The starting design is an 82-residue minibinder that lays two of its strands alongside strands of its target, a DUF2442 domain-containing protein from Bacillota. Nothing here is measured: structures and effects on binding are all model predictions.

Target: MSNIVSVKPNDDYTLLIELDNRHKIIYDMRPRLQAARFCGLADLNRFKEVKVEHEKTLVWDNLCQITIDEIINMIER

Starting design: NLSSDDALRLNEVVEAQPPDGGPPVTVAFHMTVPLDLPEGAAVEEVFTAKGRPDVRVRVTVRMVERDGDALTYRISQEQLPN

Target residues are labelled as such, and all others belong to the binder. Strand 1 pairs its backbone with target N73 and I75, while L8 and L10 cover target I72 and E12 reaches target Y27 and R32. Strand 5 pairs with target K24, I26 and D28. Each mutant is compared with the parent sequence, the best design so far, and its mutations carry forward only if it improves on that parent.

The first mutant is D67A+I75G. D67 grazes target R22, while I75 rests against target I25 and Y27 and pairs with the target backbone. It is predicted to bind far worse. The model cannot place it with confidence, plausibly because glycine removes a hydrophobic anchor and loosens the strand.

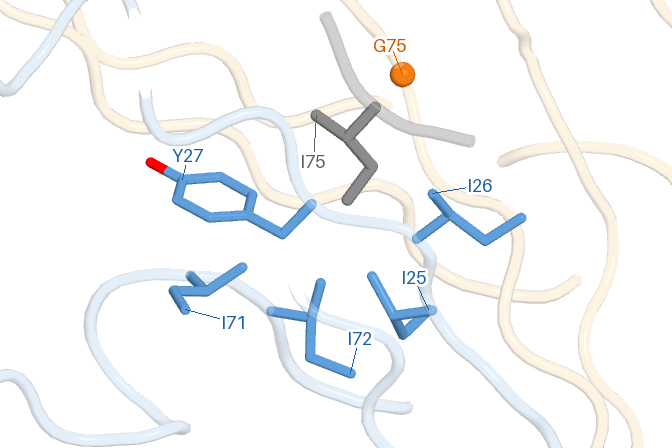
I75G, overlaid on the parent's pose near target I25, Y27 and I72, with the old side chain gray, the new one orange and target residues blue. Here and below, any dashes link polar atoms that lie close in one sampled model; the text counts only contacts that most of the models share.

V13K+T72Y+S76K alters a valine whose backbone bonds to target R32, a threonine against target K24 and I26, and a serine skimming target D28. This mutant scores far below the parent sequence. No reliable binding position emerges, so crowding by tyrosine and repulsion from the added lysines are only possibilities.

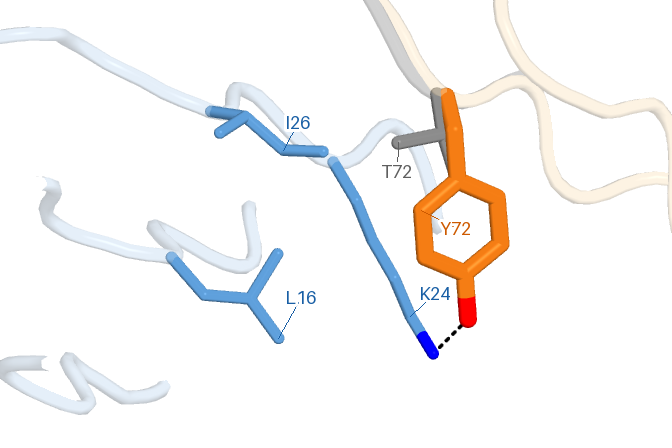
T72Y with target L16, K24 and I26.

Next comes L10F+D69I+Y73R. L10 covers target I72, D69 brushes target H23, and Y73 pairs with target K24 and I26. Predicted binding is far weaker. The placement is again uncertain; arginine may be a poor neighbor for nonpolar target I25.

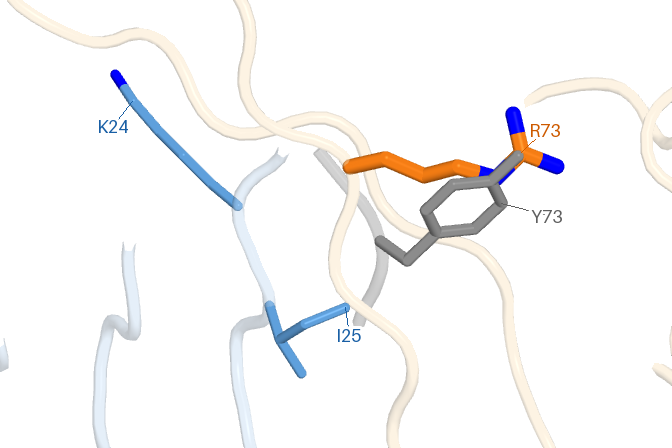
Y73R, overlaid on the parent's pose beside target K24 and I25.

E12I+D69N replaces the glutamate that hydrogen-bonds to target Y27 and salt-bridges target R32, along with the aspartate near target H23. The score is about level, so the parent stays. N69 still brushes target H23, while I12 only grazes target I71. The contacts do not explain why losing those bonds costs so little.

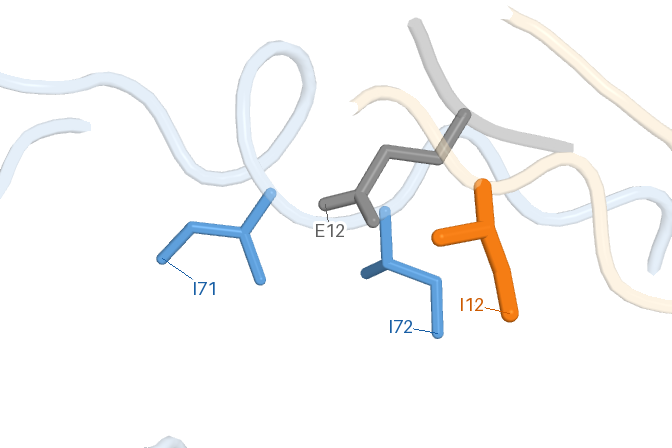
E12I near target I71 and I72, with the parent overlaid on the mutant's pose.

N11P+E12Q+E15D changes the same glutamate, an asparagine loosely touching the target around I71, and a glutamate lying on target A35. Predicted binding is essentially unchanged. Q12 has no steady partner, but P11 meets target I72 and N73, and D15 takes over the salt bridge to target R32, which may compensate.

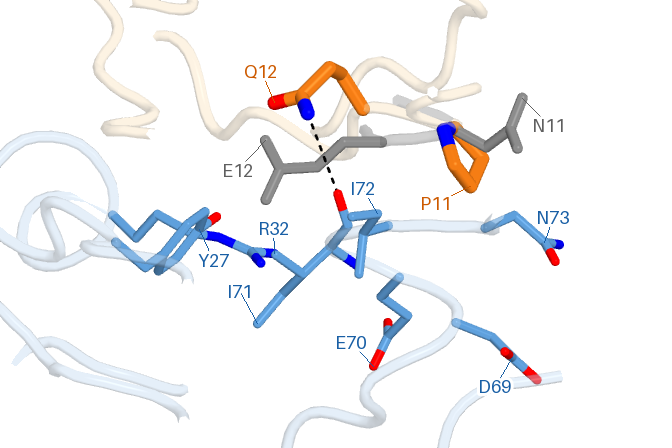
N11P+E12Q with target Y27, R32 and D69 through N73.

In R9L+Q17R, the original R9 pairs with target N73 and leans on target I75, while Q17 just reaches target Q34. The mutant is predicted to bind better and becomes the parent sequence. L9 retains both contacts and adds packing against target N73; R17 remains marginal. Leucine probably suits the hydrophobic surface of target I75, though neither mutation is tested alone.

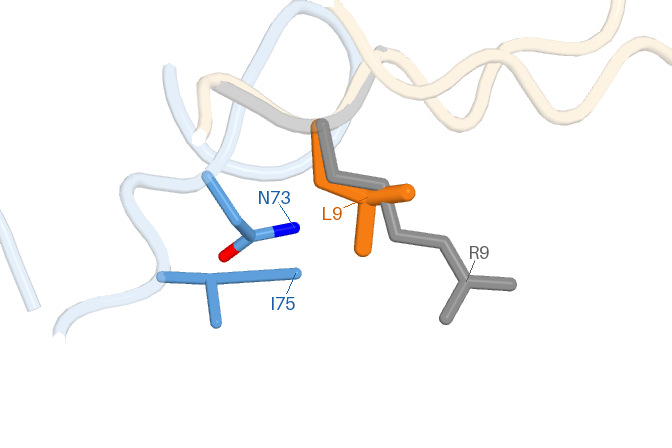
R9L beside target N73 and I75.

L10P+E12F+I75V changes the residues covering target I72, bridging to target R32 and resting on target I25, respectively. It is inferior by the score. P10 and F12 make only glancing contact, whereas V75 keeps isoleucine's partners. Proline, which lacks a backbone NH, may distort strand 1.

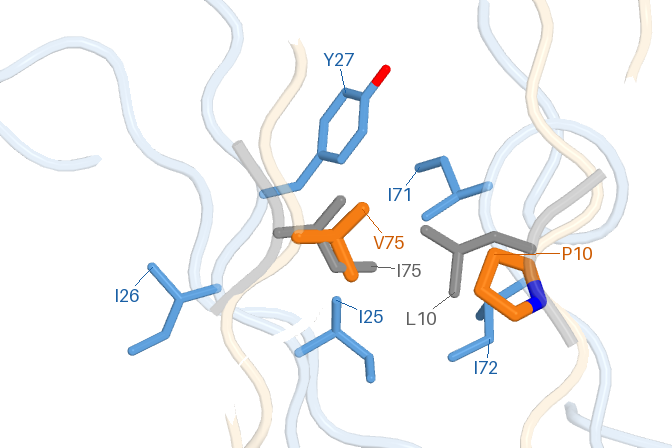
I75V+L10P with target I25, Y27, I71 and I72.

Consider D6V+D69I+I75A. In this parent, D6 touches target E76 and bonds to the backbone of target R77, D69 salt-bridges target R22, and I75 sits as before. The mutant is far less likely to bind, by the model. V6 shifts to target M74, and I69 bonds through its backbone to target H23. A75 keeps the strand pairing without the packing, suggesting that backbone bonds alone are insufficient here.

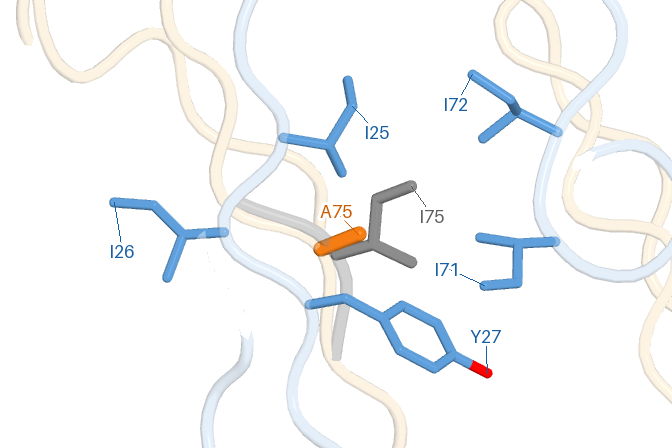
I75A amid target I25, Y27, I71 and I72.

E12K+S76R puts positive charges in place of the glutamate bridging to target R32 and the serine near target D28. Predicted binding is weaker. K12 turns to target E70 and I71, and R76 gains nothing. Since mutants with isoleucine or glutamine at 12 hold level, repulsion from target R32 may matter more than the lost bridge.

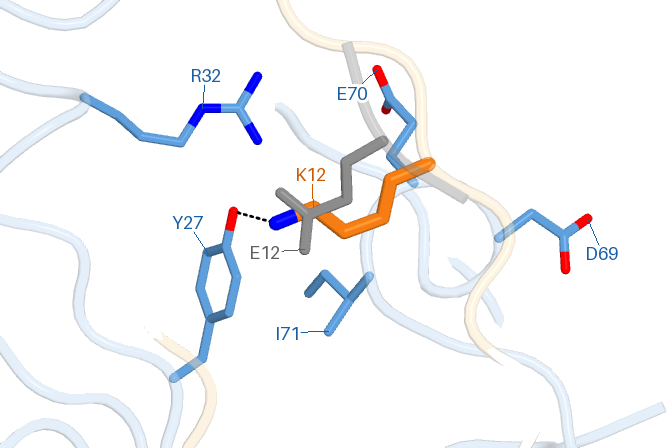
E12K with target Y27, R32, E70 and I71.

L2I+Y73L+Q77H acts on L2, against target H23; Y73, paired with target K24 and I26; and Q77, which bonds to target Y27 and touches target P31. It scores above the parent sequence and replaces it. I2 and H77 keep the old packing, though the bond to target Y27 goes. L73 preserves the pairing and adds contact with target I25, a hydrophobic match that may underlie the gain.

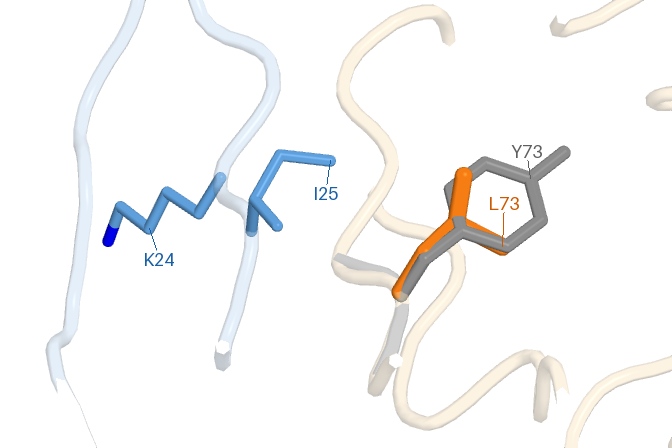
Y73L beside target K24 and I25.

I2L+D5R+V14Q changes residues that lie against target H23, R77 and R32, respectively. Predicted binding is stronger, and all three mutations carry forward. The restored L2 makes no steady contact, but R5 bonds to the backbone of target R77. Q14 stays against target R32 and hydrogen-bonds to target Y27, so its amide probably serves this polar spot better than valine can.

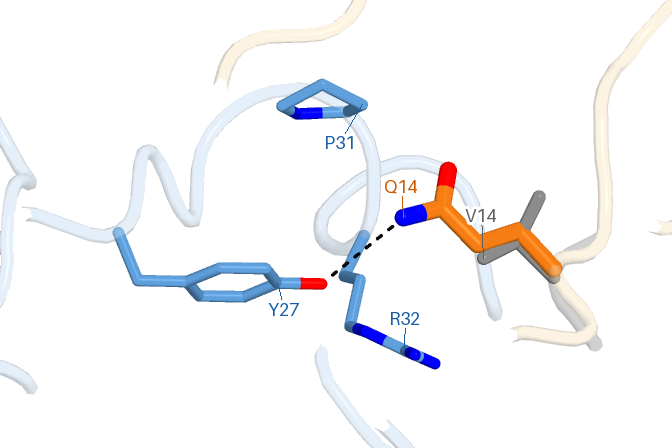
V14Q with target Y27, P31 and R32.

A7L+N11Y+I75M involves three backbone-paired residues: A7 with target I75, N11 with target I71, and the binder's I75 with target I26 and D28. It is predicted to bind worse. L7 meets target M74 and E76, Y11 bonds to target Y27, and M75 leaves target I25 and Y27 for target I72. L8 takes over A7's pairing, so a slipped strand register may share the blame with the displaced anchor.

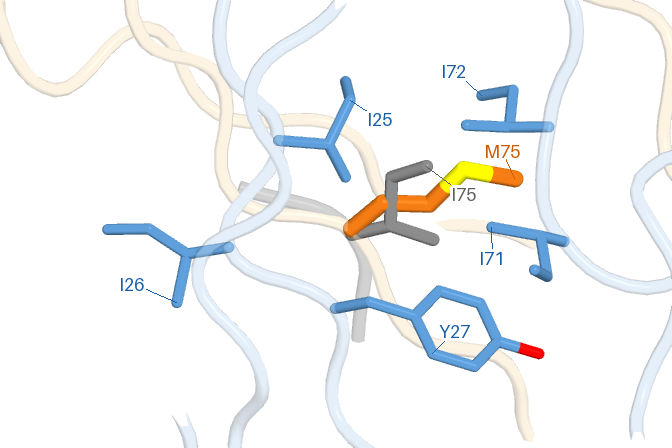
I75M among target I25, Y27, I71 and I72.

In S3Y+D6F, the serine has no steady partner, while the aspartate touches target I75 and E76 and bonds to target R77. The result is far inferior by the score. Y3 grazes target R77, and F6 retains only target I75. Backbone bonds at A7 and N11 disappear, suggesting that D6 helps hold strand 1 in place.

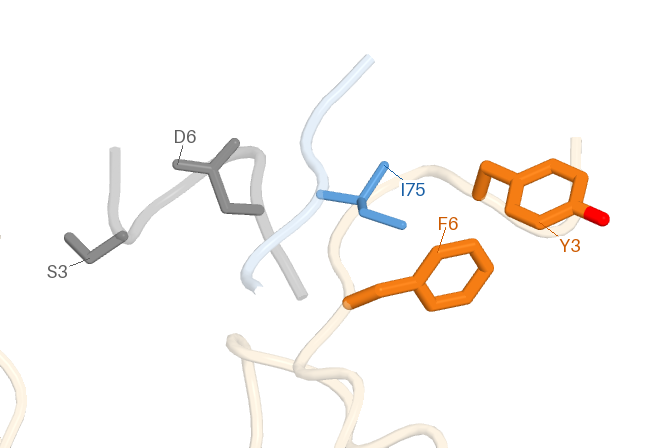
D6F+S3Y near target I75, with the parent overlaid on the mutant's pose.

R5Y+D6R+F29Y replaces both residues bonded to the backbone of target R77, plus a phenylalanine with no steady target contact. This mutant is predicted to bind far worse. Y5 lies on target M74, R6 pairs with target I75, and Y29 stays uninvolved. Although arginine might seem a good partner for target E76, strand 1 appears to shift, losing contacts at L9, N11 and E12.

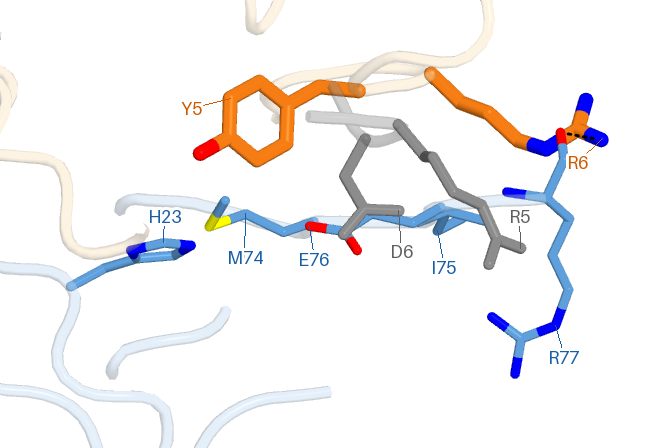
D6R+R5Y near target H23 and M74 through R77, with the parent overlaid on the mutant's pose.

D6S+E15D+A70S alters that same aspartate, the glutamate on target A35 and an alanine against target R22. It scores below the parent sequence. D15 and S70 add hydrogen bonds to the backbone at target A36 and R22, but S6 merely brushes target M74, and E12 loses its salt bridge and packing. The losses along strand 1 seem to outweigh the new bonds.

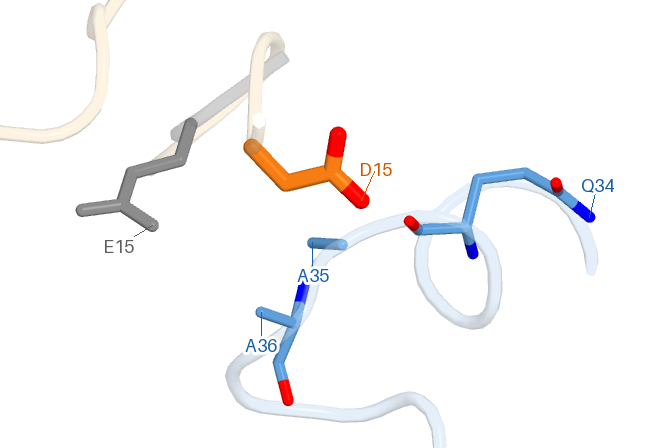
E15D beside target Q34, A35 and A36, with the parent overlaid on the mutant's pose.

D6F+L9S+E15M spans strand 1, whose original residues here touch target I75 through R77, target N73 and I75, and target A35. Predicted binding is much weaker. F6 settles against target H23 and E76, S9 keeps only its backbone bond, and M15 disengages. Serine is probably too small and polar to cover target I75, though the other mutations could explain the drop.

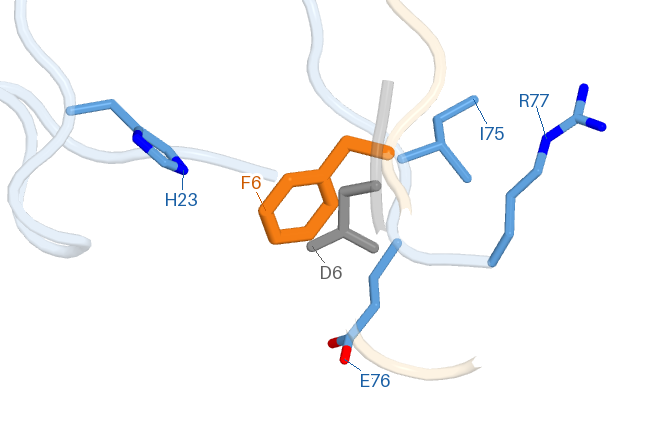
D6F with target H23, I75, E76 and R77.

E15L+R17H changes the glutamate on target A35 and the arginine that now hydrogen-bonds with target Q34. By the model, the mutant is far less likely to bind. Neither new residue holds a contact, and E12 parts from target Y27. The original pair may secure this end of strand 1.

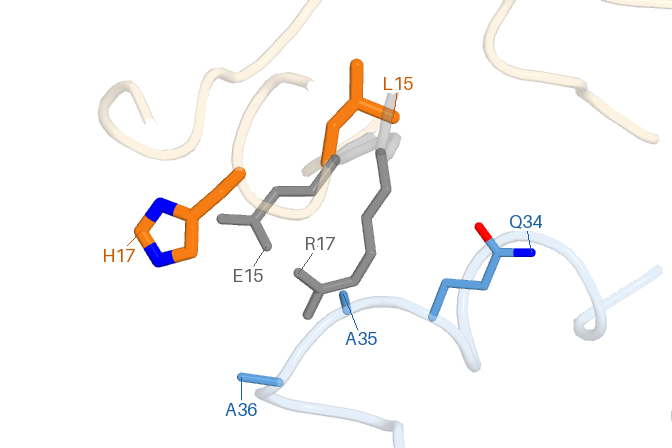
E15L+R17H near target Q34, A35 and A36, with the parent overlaid on the mutant's pose.

The best design overall carries D5R+R9L+V14Q+Q17R+Y73L+Q77H. It is predicted to bind far better than the start, with a confidently modelled interface.

Final design: NLSSRDALLLNEVQEARPPDGGPPVTVAFHMTVPLDLPEGAAVEEVFTAKGRPDVRVRVTVRMVERDGDALTLRISHEQLPN

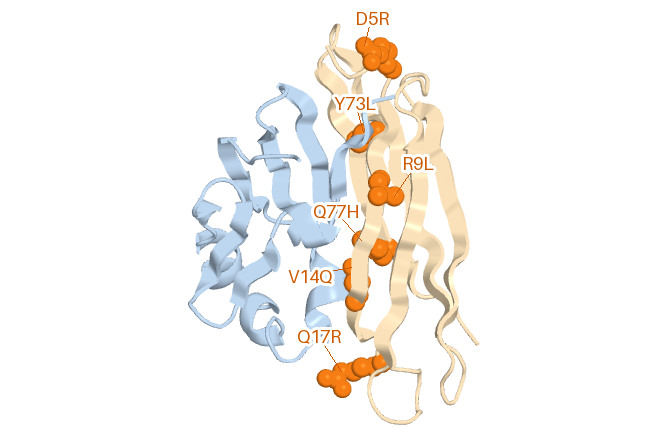
The final complex, with the target pale blue, the binder pale orange and side chains that differ from the start as orange spheres.

Against this target, the predictions favor two strands held in register, with backbone pairing at binder positions 7, 9 and 11 and at 71, 73 and 75. Because the mutations come in groups, individual preferences are inferences. Aliphatic side chains suit the hydrophobic surfaces: leucines at 8 and 9 over target I72, M74 and I75, leucine at 73 on target I25, and isoleucine at 75 on target I25 and Y27.

Polar residues suit the margins: R5 and D6 by target R77, Q14 by target Y27, and E15 and R17 by target A35 and Q34. Position 12 tolerates some uncharged replacements. The predictions disfavor replacing the binder's D6 or I75, putting proline at 10 or lysine at 12, making 15 hydrophobic, and gaining local contacts at the cost of strand pairing.